Design review of a nanobody against a bacterial peptidyl-prolyl cis-trans isomerase

The site on this bacterial peptidyl-prolyl cis-trans isomerase posed a mixed chemical problem: an aromatic, water-avoiding pocket bordered by arginines and by glycine-containing loops with exposed backbone. A binder had to cover the nonpolar surface while giving the nearby charges and peptide groups suitable partners. All structures and outcomes here were computed rather than measured, so the effects on binding, however reasonable, remain predictions.

Target sequence: MKYTVLKEGIGTDIKAGDQASVHYIGWLKDNGNLFDSSRQRGNPFVFPVGAGRVIRGWDIGVDMMKVGGHWIFILPPELAYGQRGAGGDIPPGATLVFDVEVLGIQ

Starting nanobody: QVKLEESGGGLVQAGGSLRLSCAASGSFSIISHIGWFRQAPGKEREFVADIKISDGSTYYADSVKGRFTIYRDNYKNTVYLQMNSLKPEDTAVYYCNAIHETLVGQYWGQGTQVTVSS

Co-folded model of the target and the binder:
Amino acid sequence: MKYTVLKEGIGTDIKAGDQASVHYIGWLKDNGNLFDSSRQRGNPFVFPVGAGRVIRGWDIGVDMMKVGGHWIFILPPELAYGQRGAGGDIPPGATLVFDVEVLGIQ
Amino acid sequence: QVKLEESGGGLVQAGGSLRLSCAASGSFSIISHIGWFRQAPGKEREFVADIKISDGSTYYADSVKGRFTIYRDNYKNTVYLQMNSLKPEDTAVYYCNAIHETLVGQYWGQGTQVTVSS
């Protein structure tokens, strides 16, 4: 996968088992269509890092971040939803782009 | 939390049929898709079928089209995979997977063994 660091953050390093609280925006690389946004919903998304509770690219990528970090991830399909997609929302074989900001650890 | 429990696996002769069940405990309203994957020994896990909960739209891997049918029980938090015309190459552990409404979150079941003998 590829990533760009917009803000490194000065807080604690994220590690496996942390309950990371994030804001994110996700869109399809090929056409720029947004498929999801925690910012539009107004609530952070909280998940256990490294537990397989998110797509593989998130478990890898968020583990590299710090609290207060803000990164852009480009996830190839094998680190996202592969040939399955998420029918009607994410096409098979889609490369996904995520703007992810780590707000804290719960 | 959502927990997924697969059932219905077993041993069946080639040409036979099985129906797998995936029961979701917890809130079904936070799940956008439920699907099935399978993994044979020494191979990578591969997609089998998917159903979008909101409208019932279905999606299949080419290898199973026309033989397998995924559907939802209208009155239960359960999704089924009807597997017909089974072949020895369908032998695998079958895993249920649910995609959270956030489209990044997901849940996996523990798997159920399907063995197709010749």

Numbering runs sequentially along each chain and follows no antibody scheme. In the starting model, the nanobody's CDR3 reached the target's pocket residues Y24, F45, W58 and F98 and ran alongside its R53–I55 stretch. Binder F37, F47, D50, N97 and I99 surrounded target R84, while CDR1 and CDR2 met the loop just beyond it. Each mutant was made from, and compared with, the working design, meaning the best one up to that point.

Mutant 1. V104P, in CDR3, ranked better and became the working design. The valine had rested against target F45, W58 and F98. Proline gave up F98 but added Y24, V54 and I55, and kept the backbone hydrogen bond to target I55. Its compact ring may have suited a pocket that handles proline, while also stiffening the loop. Elsewhere, binder L103 gained a backbone hydrogen bond to target D36, whereas binder K52 lost its salt bridge to target D89 and binder Y59 left target G87 and G88.

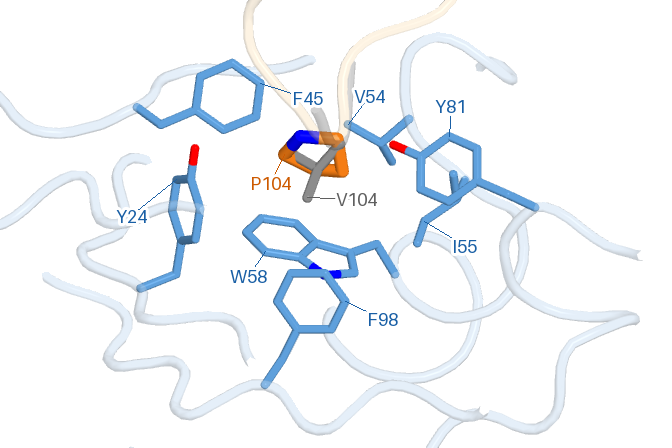
V104P among target Y24, F45, I55 and W58, with the old side chain gray, the new one orange and target residues blue. Here and below, any dashes link polar atoms that lie close in one sampled model; the description keeps to bonds found in a majority of the models.

Mutant 2. For G56S/L103K/Y107W the predicted effect was positive, and all three edits were carried forward. Position 56 in CDR2 had no lasting target contact before or after, and the CDR3 tryptophan lay against target R53 as the tyrosine had. At 103, leucine's contacts with target F35 and I90 gave way to lysine's with R41 and F45, and backbone hydrogen bonding shifted from target Y24 and D36 to Y81. The lysine thus sat near a like charge, R41, a cost that other changes apparently outweighed. Binder S32 and W108 gained hydrogen bonds to the backbone of target G87 and G52, respectively, while binder H33 lost its bond to G87. No single edit could be credited.

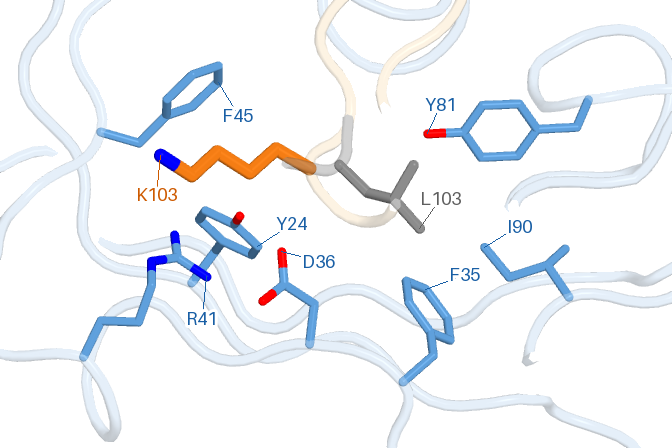
L103K with target F35, R41, F45, Y81 and I90.

Mutant 3. G35S/Y59H/P104F ranked far worse, and the complex could not be modelled reliably. In the working design, G35 of CDR1 grazed target R84, Y59 of CDR2 leaned on target Q83, and P104 occupied the aromatic pocket. Phenylalanine may have been too large there, but the three edits could not be separated.

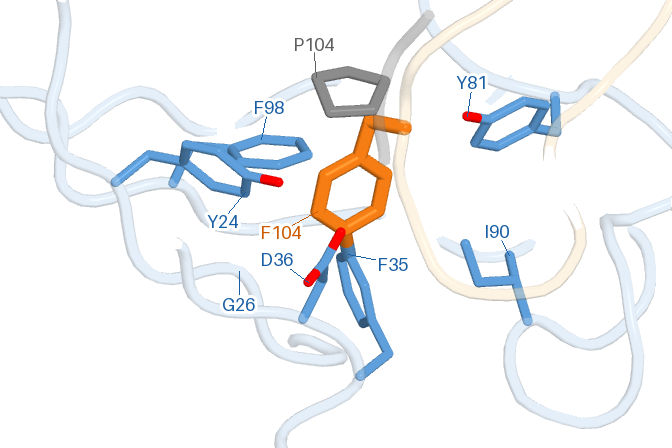
P104F with target Y24, F35, Y81 and F98.

Mutant 4. G35D/E101N/K103W was predicted to be severely damaging and gave no trustworthy binding arrangement. It put an acid at a position skimming target R84, removed a CDR3 acid that brushed target A86 and G87, and placed a bulky ring where lysine had met target R41 and F45. Crowding was conceivable at 35 or 103, though the cause remained unresolved.

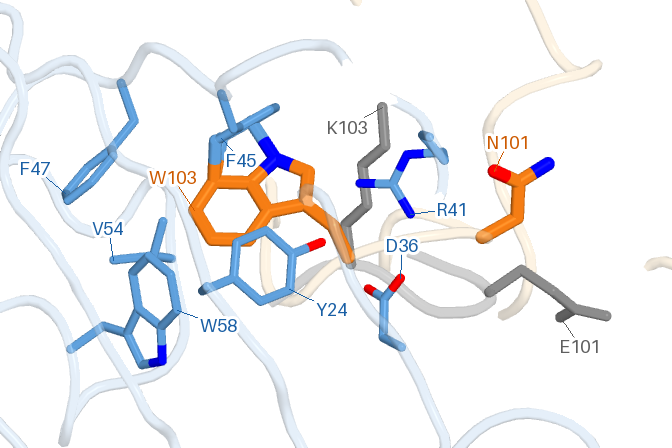
K103W and E101N with target Y24, D36, R41 and F45.

Mutant 5. I34M, in CDR1, was computed to be unfavorable. Both side chains made only glancing contact with target R84, so the contacts did not explain the result. This position usually points into a nanobody's core, and methionine may have supported the loop less well.

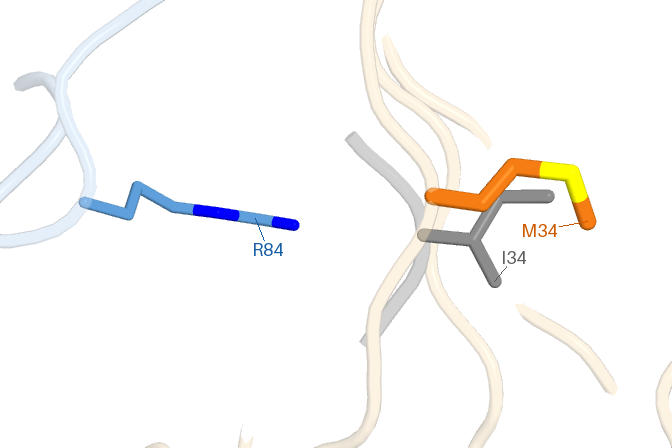
I34M near target R84.

Mutant 6. G105Q ranked far better and became the working design. The CDR3 glycine had only skimmed target F45, R53 and V54, whereas glutamine settled against F45. Its side chain probably covered aromatic surface that glycine left open, and replacing glycine may also have reduced the loop's flexibility next to P104.

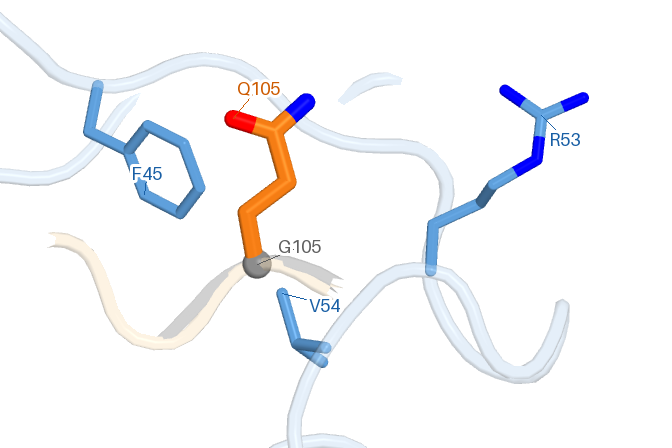
G105Q with target F45, R53 and V54.

Mutant 7. The predicted effect of S32N/N97Y/Q106N was strongly negative, and the binder's placement became uncertain. All three original residues had formed hydrogen bonds: S32 in CDR1 to the backbone of target G87, N97 in CDR3 to target R84, and Q106 in CDR3 to the backbone of target R53 and V54. The replacements were also capable of hydrogen bonding but differed in reach, and this mutant could not show which mattered.

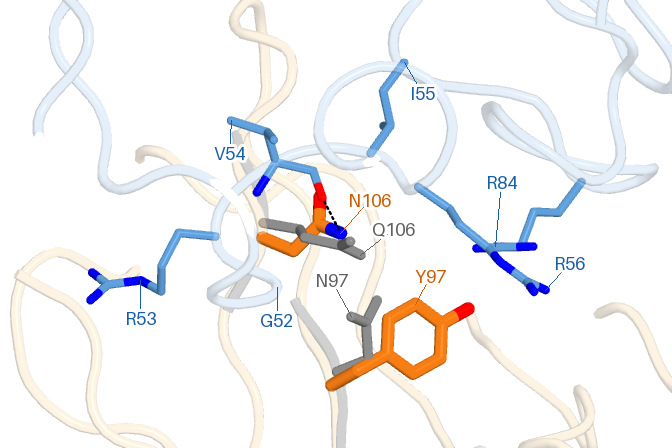
Q106N and N97Y with target G52, R53, V54 and R84.

Mutant 8. With P104A, the nanobody was predicted to bind much more weakly. Alanine preserved the backbone hydrogen bond to target I55 and still touched I55 and W58, but it no longer reached Y24 or F45. The pocket was probably underfilled, and the loop had also lost proline's conformational restraint.

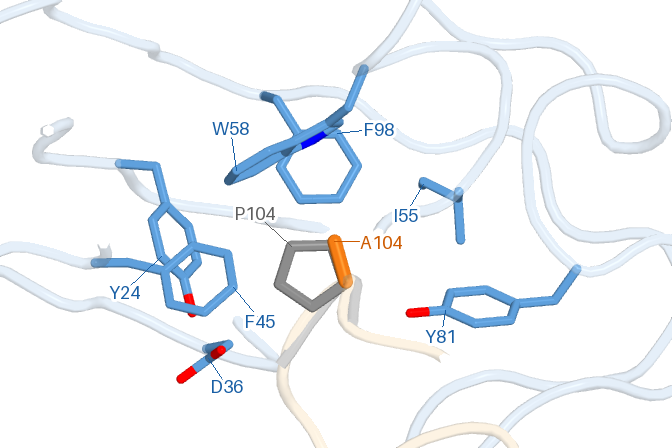
P104A with target Y24, F45, I55 and W58.

Mutant 9. N97Y on its own ranked far worse. Tyrosine still hydrogen-bonded to target R84, and binder Y59 gained contact with that arginine. However, binder F37 and I99 lost their contact with R84, and binder H33 parted from target A86. The larger ring seemed to disturb the arginine's enclosure, which could also have contributed to the result of mutant 7.

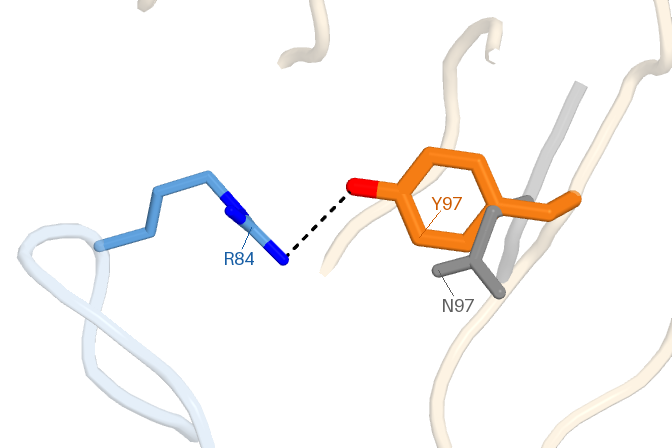
N97Y beside target R84.

Mutant 10. S32D/G35A/P104L was computed to be highly unfavorable, with no dependable model of the complex. The edits replaced the hydroxyl-bearing residue bonded to the backbone of target G87 with an acid, added a methyl group near target R84, and exchanged the ring in the pocket for a flexible, branched chain. Any of these could have been responsible.

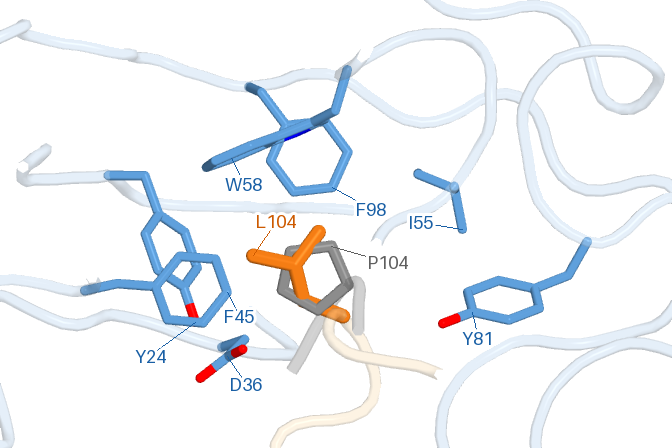
P104L with target Y24, F45, W58 and F98.

Mutant 11. P104I was predicted to be very damaging. Isoleucine kept the backbone hydrogen bond to target I55 and contact with F45 and W58, but traded side-chain contact with Y24 and I55 for V54 and F98. Binder S32 and K52 lost their hydrogen bonds to target G87, and binder K103 came away from target F45. Hydrophobic bulk alone therefore appeared insufficient, perhaps because proline's shape also positioned the surrounding binder.

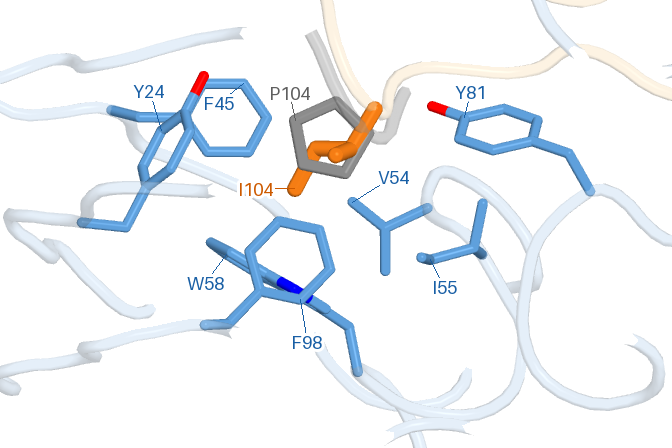
P104I with target Y24, F45, V54, W58 and F98.

Mutant 12. H33T, in CDR1, ranked much worse. Histidine had hydrogen-bonded to the backbone of target R84 and rested against A86, while the shorter threonine merely grazed R84. Neighboring binder S32 also lost its bond to target G87. Histidine's reach probably helped CDR1 hold this target loop.

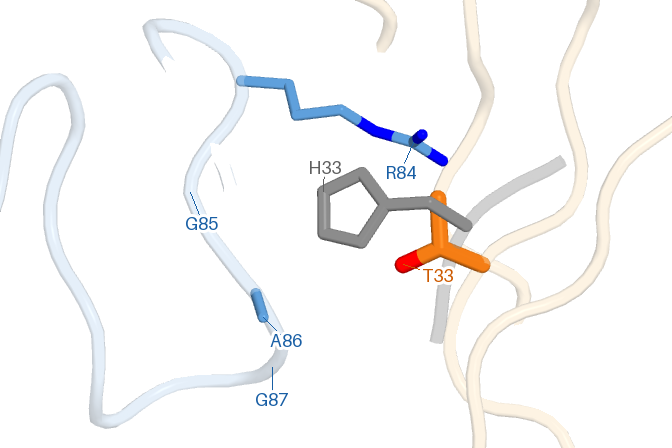
H33T beside the target loop from R84 to G87.

Mutant 13. The predicted effect of Y59G was negative. Removing the CDR2 side chain ended its contact with target Q83, and binder H33 lost contact with target A86. The tyrosine likely provided useful support at the edge of the interface.

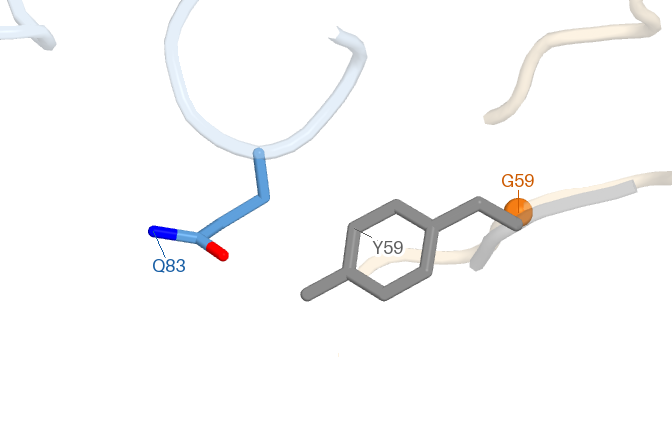
Y59G near target Q83.

Mutant 14. D50Q, in CDR2, was predicted to bind far more weakly. Glutamine still lay against target R84 and hydrogen-bonded to both its side chain and backbone, but the salt bridge was gone. Binder S32 and K52 lost their bonds to target G87, and binder H33 lost its bond to the R84 backbone. A new salt bridge between binder E44 and target R56, and new contact between binder Y59 and target R84, did not compensate. The enclosed arginine seemed to need a short, negatively charged partner here.

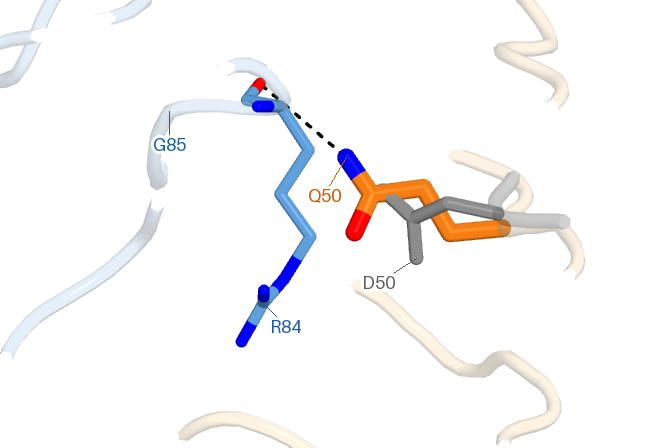
D50Q with target R84 and G85.

Mutant 15. Y59W ranked worse. Despite its larger ring, tryptophan kept no consistent contact with the target, so the contact with target Q83 was lost, as it had been with glycine. This suggested that tyrosine's particular fit mattered more than aromatic area.

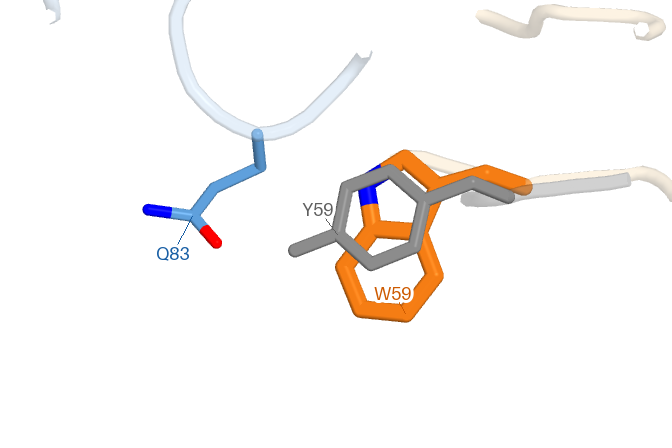
Y59W near target Q83.

Mutant 16. P104V, which restored the starting residue, was computed to be strongly unfavorable. Valine contacted target F45, V54, I55, W58 and F98 and kept the backbone bond to I55, but missed Y24, as alanine and isoleucine had. Binder F37 lost target R84, binder K52 its bond to target G87, and binder K103 its contact with target F45. The penalty looked larger than the gain in mutant 1, so the edits adopted since may have depended on the proline.

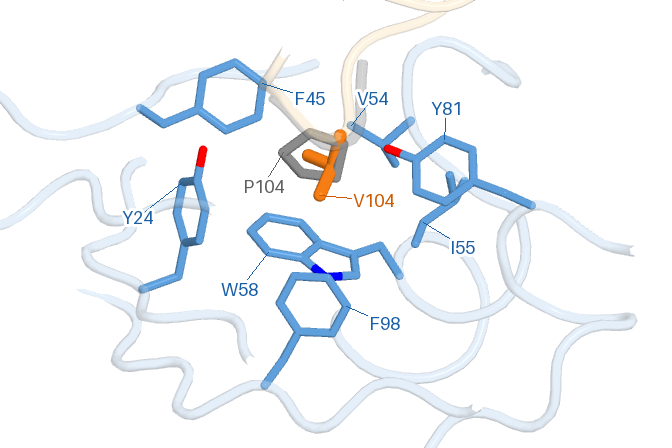
P104V with target Y24, F45, I55, W58 and F98.

Mutant 17. For N97E the predicted effect was negative. The hydrogen bond to target R84 became a salt bridge, and binder K103 gained a backbone hydrogen bond to target D36, so the contacts alone did not account for the decline. With binder D50 already pairing with R84, a second acid may have been costly to bury. Both glutamate and tyrosine were also longer than asparagine, which hinted at limited room.

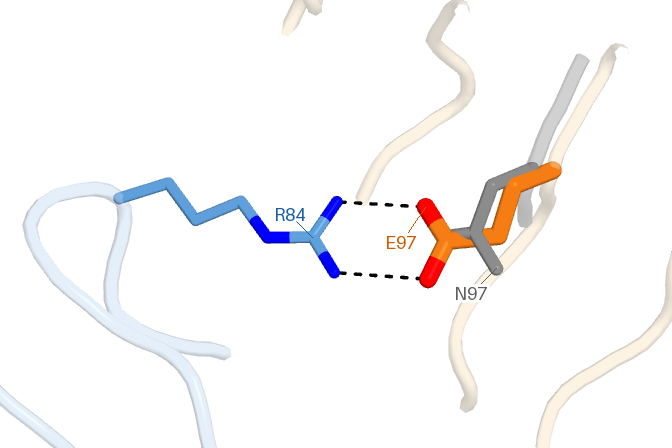
N97E beside target R84.

Mutant 18. Q106R was predicted to be markedly damaging. Arginine kept the backbone pairing with target R53 and contact with V54, but lost the hydrogen bond to the V54 backbone and the packing against G52 and R53. It bonded instead to the backbone of target A80, bringing its positive charge close to target R84. Binder H33 lost its hold on target R84 and A86, and binder F37 left R84, despite new contacts from binder Y59, T102 and K103. Repulsion and extra length probably unsettled the arginine's enclosure.

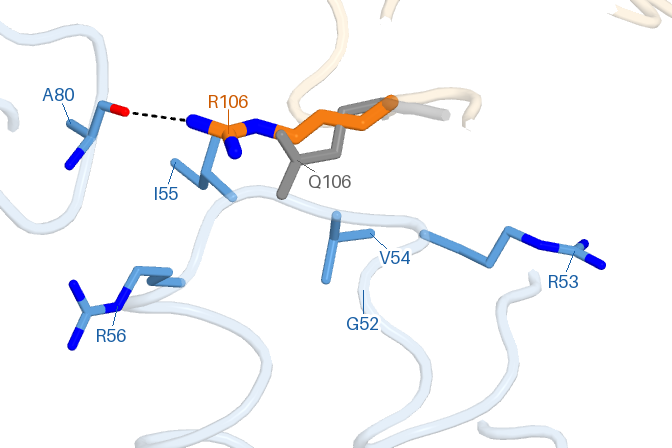
Q106R with target G52, R53, V54 and A80.

The best design overall was mutant 6, which carried G56S/L103K/V104P/G105Q/Y107W. It ranked far better than the starting nanobody, and its interface was predicted with confidence.

Final sequence: QVKLEESGGGLVQAGGSLRLSCAASGSFSIISHIGWFRQAPGKEREFVADIKISDSSTYYADSVKGRFTIYRDNYKNTVYLQMNSLKPEDTAVYYCNAIHETKPQQWWGQGTQVTVSS

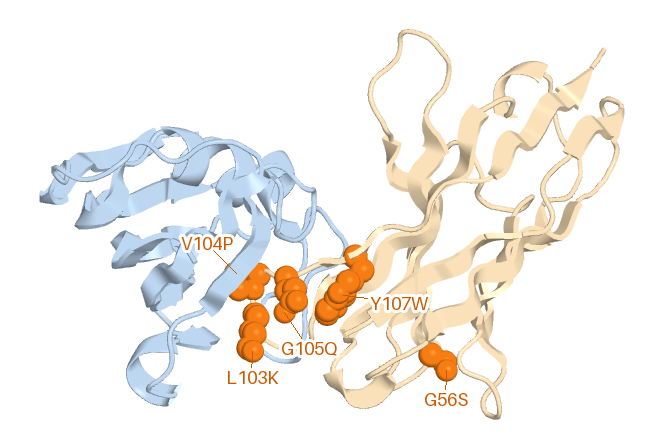
The whole final complex, with the target pale blue, the binder pale orange and side chains that differ from the start shown as orange spheres.

The predictions favored a binder that held two parts of this target at once. In the aromatic pocket, they favored proline at binder position 104, against target Y24, F45, I55 and W58, over alanine, valine or isoleucine. Beside it, they favored glutamine over glycine at 105 to cover target F45, and a neutral glutamine at 106 to follow the backbone of target G52–V54. The individual value of binder S56, K103 and W107 remained unsettled, because they arrived together.

Around target R84, the predictions favored an acid at binder position 50, a small neutral amide at 97, and a nonpolar surround from binder F37, F47 and I99, although those three were never varied. Histidine at 33 and tyrosine at 59 were preferred along the adjoining target loop, where binder S32 and K52 bonded to the G87 backbone, and isoleucine was preferred to methionine at 34. The changes to avoid, on these predictions, were replacing the proline, neutralizing D50, shortening H33, and bringing extra bulk or another charge of either sign close to target R84.